A tryptophan, with its broad aromatic side chain, is the most distinctive residue of this site on a PqqD family protein from Streptomyces. It sits on a helix among methionine and glutamate residues, next to a strand. The binder is a nanobody (VHH) of 115 residues. All structures and binding outcomes here are computer predictions, not measurements.

Target sequence: MPAEVHGRAVPRHGLEVRIRSSEGAILLARYDQAYELPEVAAFIWRRIDGTDRVEDIARAVAERYGIDAGTALTDTAEMLAWLLDEELIRLGD

Starting binder: QLQLVESGGGLVQAGGSMRLSCAASRNLGTGSMGWHRQAPGKQRELVAKIRLGIRQFADSVKGRFTISRDNTKNTVYLQMNSLKVEDTAVYYCAAKDGETGEVYWGQGTQVTVSS

The predicted pose of the binder on its target:
Amino acid sequence: MPAEVHGRAVPRHGLEVRIRSSEGAILLARYDQAYELPEVAAFIWRRIDGTDRVEDIARAVAERYGIDAGTALTDTAEMLAWLLDEELIRLGD
Amino acid sequence: QLQLVESGGGLVQAGGSMRLSCAASRNLGTGSMGWHRQAPGKQRELVAKIRLGIRQFADSVKGRFTISRDNTKNTVYLQMNSLKVEDTAVYYCAAKDGETGEVYWGQGTQVTVSS
């Protein structure tokens, strides 16, 4: 089953992820893989602090980029599901 | 039900550059597109992939290769710079449908880097 990310879930950065941040750009590394995050993904990544729920992060996305809340939730959840599949984040209850 | 049309490839001197293209016959939604490569006697490995704007690279090509996607043409591009003999391989376009999760492969294109 592909990873599921619900609005009430609380994401956390993965434990084995190395982070480099420069002028708003984020580069992640895990084992022999490197990931370059574009602006929106970097914004989401910076809000992953083990406290905010997915729905809280999505609300911030909607406000930051002026998009409809339903669309922001769907897009944020899909982004987080991908990050979860890559083990760049983990979820708590 | 998805066709991938690869272009580019061939022979290049070490230190040189080359650009590969791969066009999908339809929109893949939130799916991914990217490139894998297989050198003789080695397992196929991920080179670069792009999904939702996030670009992923094998450590061995980071800083030398870049990947971009033109969603209006359903096309992914691999720009390979500072090529090394070790980059010699057959490069396969790969695409994953965002809805079904089905993975499609191109037929492969040879990239040969001579010293």

The starting binder works mostly through CDR2. Its R55 and F57, along with framework residue D59, pair backbone to backbone with target E36, A34 and D32, respectively. Binder R51, L52 and I54 rest on a largely nonpolar patch that includes the tryptophan, target W82. Each step is compared with the baseline, meaning the best design so far.

## Step 1: G53M

In the computational screen, G53M is predicted to weaken binding severely. This CDR2 glycine only grazes target E36 and P38, and with methionine the binder cannot be placed reliably. The loop may lack room for a side chain here, or may need a backbone shape that glycine adopts easily. Glycine stays.

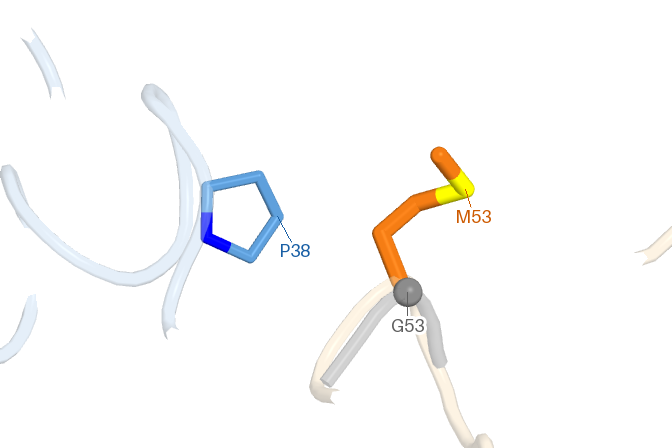
G53M beside target P38, with the old residue in gray, the new one in orange and the target in blue. In every panel, a dashed line is a polar contact in that particular model; only those that persist from model to model count as bonds in the text.

## Step 2: I54N

I54N is worth a look, because it is predicted to impair binding badly. In CDR2, I54 nestles against target Y35, P38, A41, M79 and W82, while the asparagine variant yields no dependable pose. A polar amide probably pays to shed its water in these greasy surroundings and gets little back. The swap is dropped.

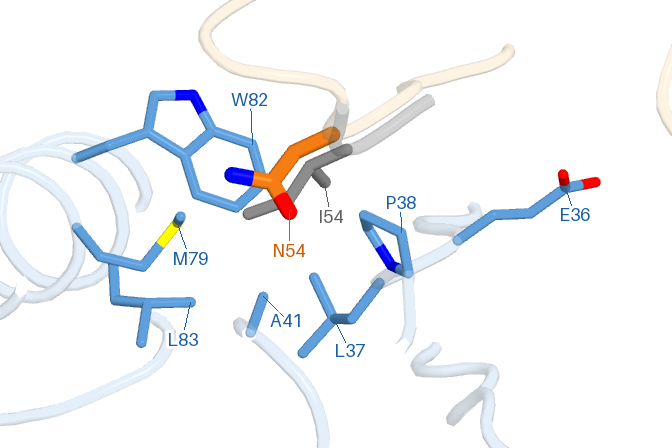
I54N among target residues including L37, P38, A41, M79 and W82.

## Step 3: L52I

Should L52I be adopted, the target is expected to be held far more weakly. Leucine at this CDR2 position leans on target M79, but isoleucine leaves the binding arrangement uncertain, so there are no new contacts to read. The two are isomers, which suggests a problem of shape, perhaps isoleucine's branch next to the backbone. The baseline is unchanged.

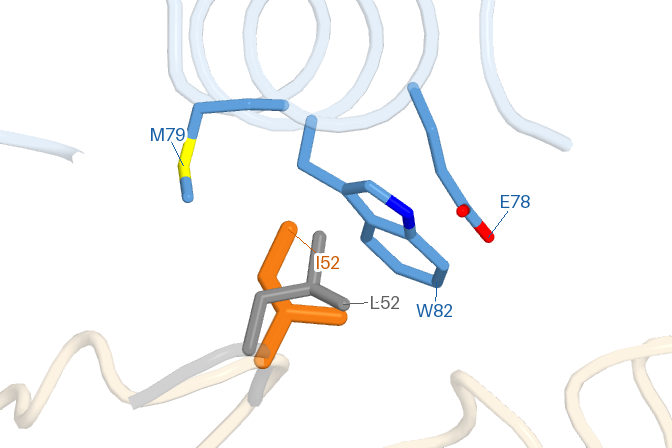
L52I with target E78, M79 and W82.

## Step 4: K49W

K49W is computed to weaken binding. The CDR2 lysine forms a salt bridge with target E86, and no convincing complex emerges with tryptophan. Losing the charge pair is a plausible cause, although the bulk of the ring could also matter. Lysine is retained.

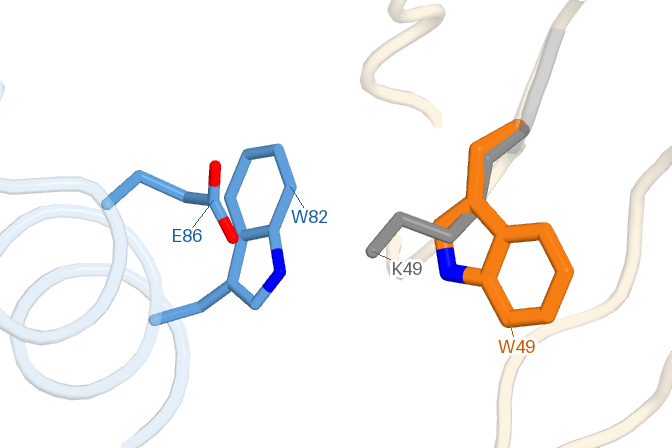
K49W near target W82 and E86.

## Step 5: Q56V

Q56V deserves a look, because it improves predicted binding. Glutamine in this CDR2 position hydrogen bonds to target Q33, Y35 and E86 and lies against Y35. Valine gives up those bonds and fits against Q33, Y35 and W82.

The likely lesson is that a compact nonpolar group between the target's aromatic rings is worth more than hydrogen bonds that water could also supply. Valine also suits an extended backbone, which may help its neighbors pair with the target strand. Q56V joins the baseline.

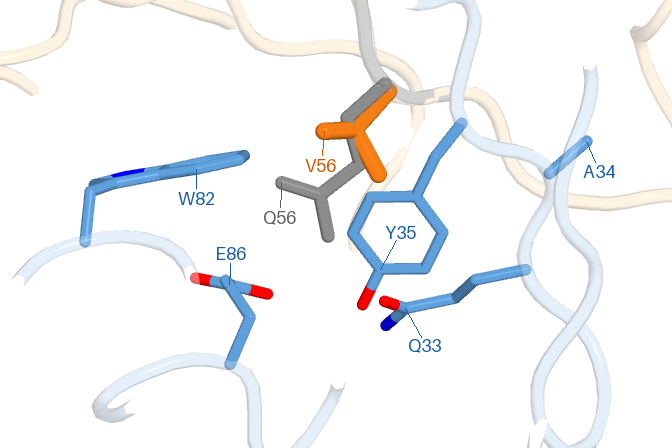
Q56V with target Q33, A34, Y35, W82 and E86.

## Step 6: G98D

With G98D, the target is expected to be held about as tightly as before. The CDR3 glycine just brushes target P2, and aspartate finds no lasting partner. The added charge seems to lie outside the working interface, and the swap is not carried forward.

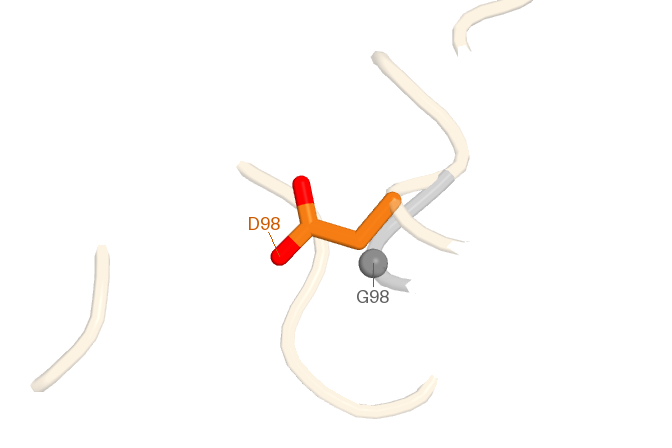
G98D, with no target residue close enough to be drawn.

## Step 7: A58V

In the screen, A58V is predicted to strengthen binding. Alanine and valine at this CDR2 position both make only glancing contact with target D32, so the contacts do not explain the gain. Valine might steady the backbone between binder F57 and D59, but that is conjecture. The baseline now carries Q56V and A58V.

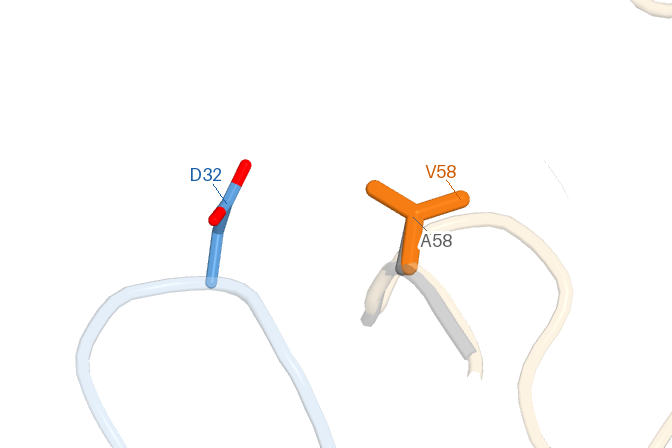
A58V next to target D32.

## Step 8: L52Y

L52Y merits attention, because it greatly improves modelled binding. Where leucine rests on target M79 alone, tyrosine lies across E78, M79 and W82 on the helix. Binder I54 loses its own contact with M79 along the way.

A flat ring probably covers this stretch of helix more fully, meeting the methionine and tryptophan while its hydroxyl tolerates the polar edge of the patch. L52Y is added to the baseline.

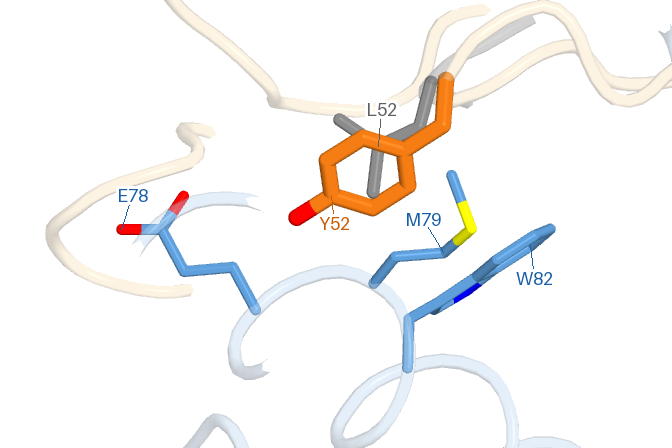
L52Y alongside target E78, M79 and W82.

## Step 9: Y52D

Should Y52D be adopted, the predicted hold on the target loosens. The tyrosine's spread over target E78, M79 and W82 shrinks to faint contact with P38 and M79. Binder I54 regains target M79 but loses Y35. Aspartate is presumably too small and polar to cover the patch, and its charge may be unwelcome near target E78. Tyrosine stays.

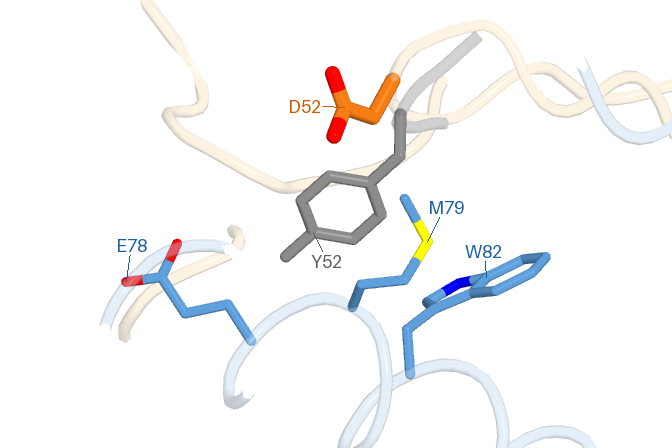
Y52D with target E78, M79 and W82.

## Step 10: G101Y

G101Y is predicted to leave binding essentially unchanged. This CDR3 glycine has no consistent contact with the target, whereas tyrosine reaches target P2. That proline is near the chain's end, which may be too mobile to reward the extra packing. The baseline keeps glycine.

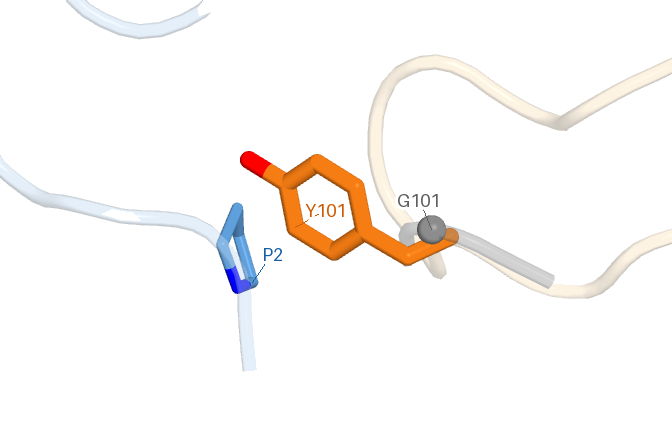
G101Y beside target P2.

## Step 11: Y52K

Y52K is worth examining, because it sharply impairs computed binding. Lysine makes a salt bridge with target E78 but gives up the ring's packing against E78, M79 and W82. Binder I54 also loses touch with target Y35. A charge pair apparently cannot make up for uncovering the nonpolar surface, so the swap is set aside.

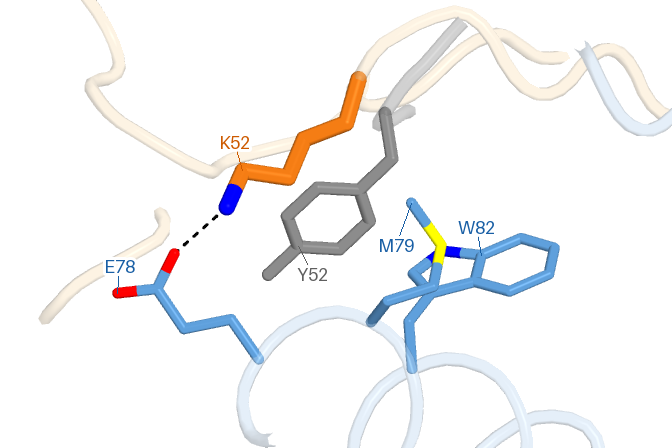
Y52K near target E78, M79 and W82.

## Step 12: I54L

With I54L in place, the target is expected to be held much more weakly. In the current baseline, isoleucine contacts target Y35, L37, A41 and W82, and leucine keeps only L37. The effect spreads, as binder Y52 loses its packing against target E78 and binder R55 loses its salt bridge to target E36.

Since both asparagine and leucine fare poorly here, the pocket seems to need a particular shape as well as nonpolar character. Moving the branch by one carbon may shift the surrounding loop. Isoleucine stays.

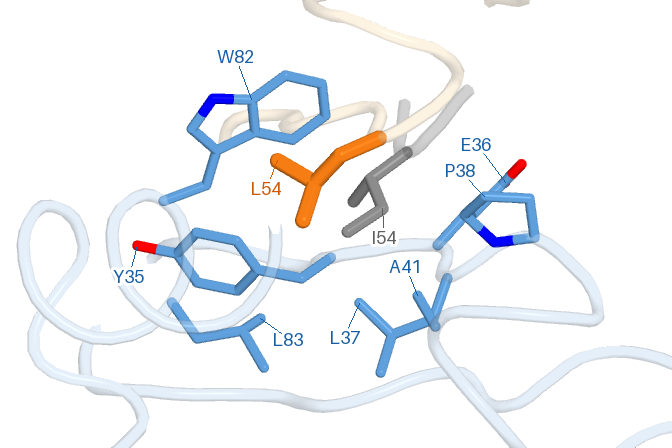
I54L among target residues including Y35, L37, A41 and W82.

## Step 13: F57Y

In the screen, F57Y is predicted to make little difference to binding. Either CDR2 residue forms a backbone hydrogen bond with target A34 and lays its ring against E36. The added hydroxyl gains no evident partner, which fits the flat result. Phenylalanine is kept.

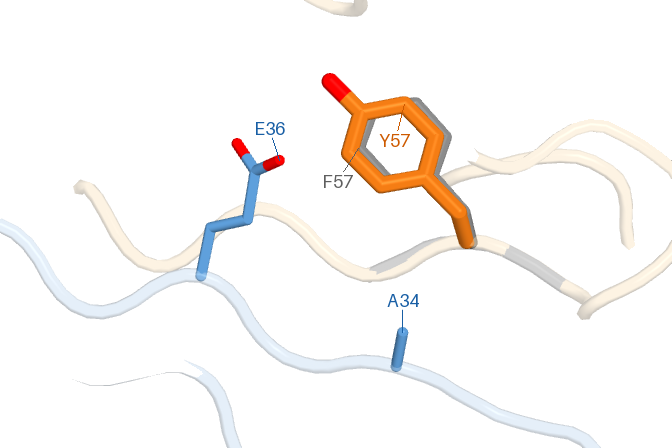
F57Y with target A34 and E36.

## Step 14: V56N

V56N is worth a look, because it reduces predicted binding. Valine sits against target Q33, Y35 and W82. Asparagine still touches Y35 and hydrogen bonds to Q33 and the backbone of A34, but it no longer packs against W82. As with glutamine, polar bonds appear to be a poor trade for nonpolar contact with the tryptophan. Valine remains.

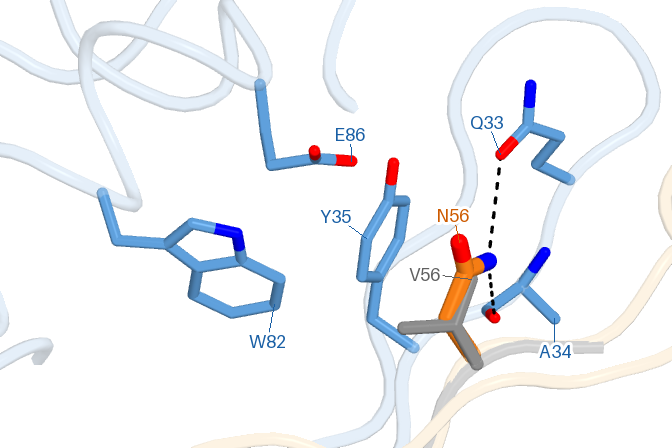
V56N with target Q33, A34, Y35, W82 and E86.

## Step 15: R55T

Should R55T be adopted, a weaker hold on the target is predicted. Threonine preserves this CDR2 position's backbone hydrogen bond with target E36 but cannot replace arginine's salt bridge to it. Binder F57 also stops packing against E36. Arginine may both attract the glutamate and hold it against the neighboring ring, and it stays in the baseline.

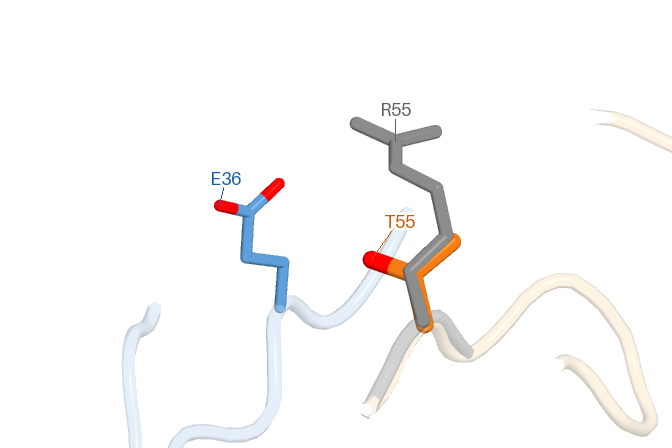
R55T beside target E36.

## Step 16: V103E

V103E is computed to leave binding about where it is. Neither valine nor glutamate at this CDR3 position keeps in contact with the target, so the change in charge probably has little to act on. The swap is not kept.

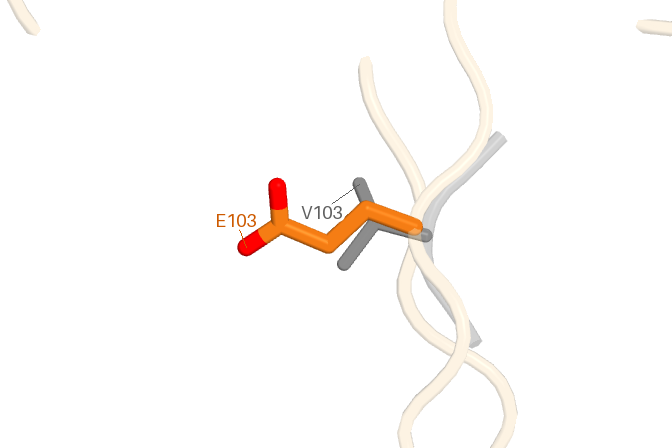
V103E, with no target residue near enough to be shown.

## The resulting design

The best design carries L52Y, Q56V and A58V. It is predicted to bind far better than the start, and its interface is modelled with confidence.

Final binder: QLQLVESGGGLVQAGGSMRLSCAASRNLGTGSMGWHRQAPGKQRELVAKIRYGIRVFVDSVKGRFTISRDNTKNTVYLQMNSLKVEDTAVYYCAAKDGETGEVYWGQGTQVTVSS

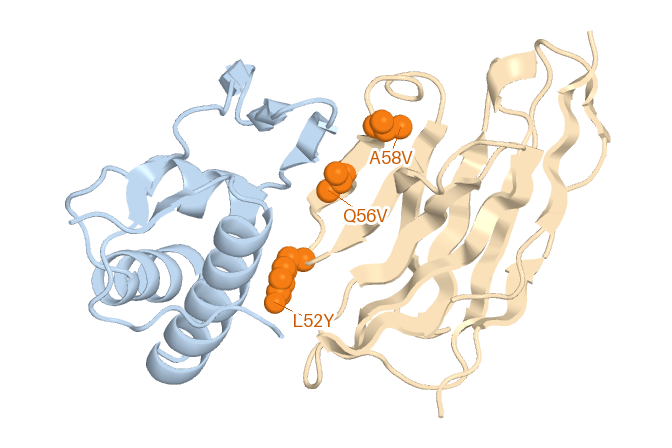
The whole final complex, with the target in pale blue, the binder in pale orange and the side chains changed by L52Y, Q56V and A58V as orange spheres.

The predictions favor a binder whose CDR2 runs along the target strand while covering the nonpolar surface around target Y35, M79 and W82. Among the residues tried, that means tyrosine at binder position 52, isoleucine at 54 and valine at 56, with glycine kept at 53. Valine is also favored at 58, for unclear reasons, and phenylalanine or tyrosine serves at 57. Around this core, the models prefer positive side chains at binder 49 and 55 to meet target E86 and E36. Binder R51, D59 and K62 also make contact, but their preferences are untested.

On the same predicted evidence, avoid charges at binder position 52, amides at 54 or 56, and methionine at 53. Do not treat leucine and isoleucine as interchangeable at 52 or 54. The CDR3 swaps tried make little difference, so predicted binding appears to rest mainly on how closely CDR2 fits the target.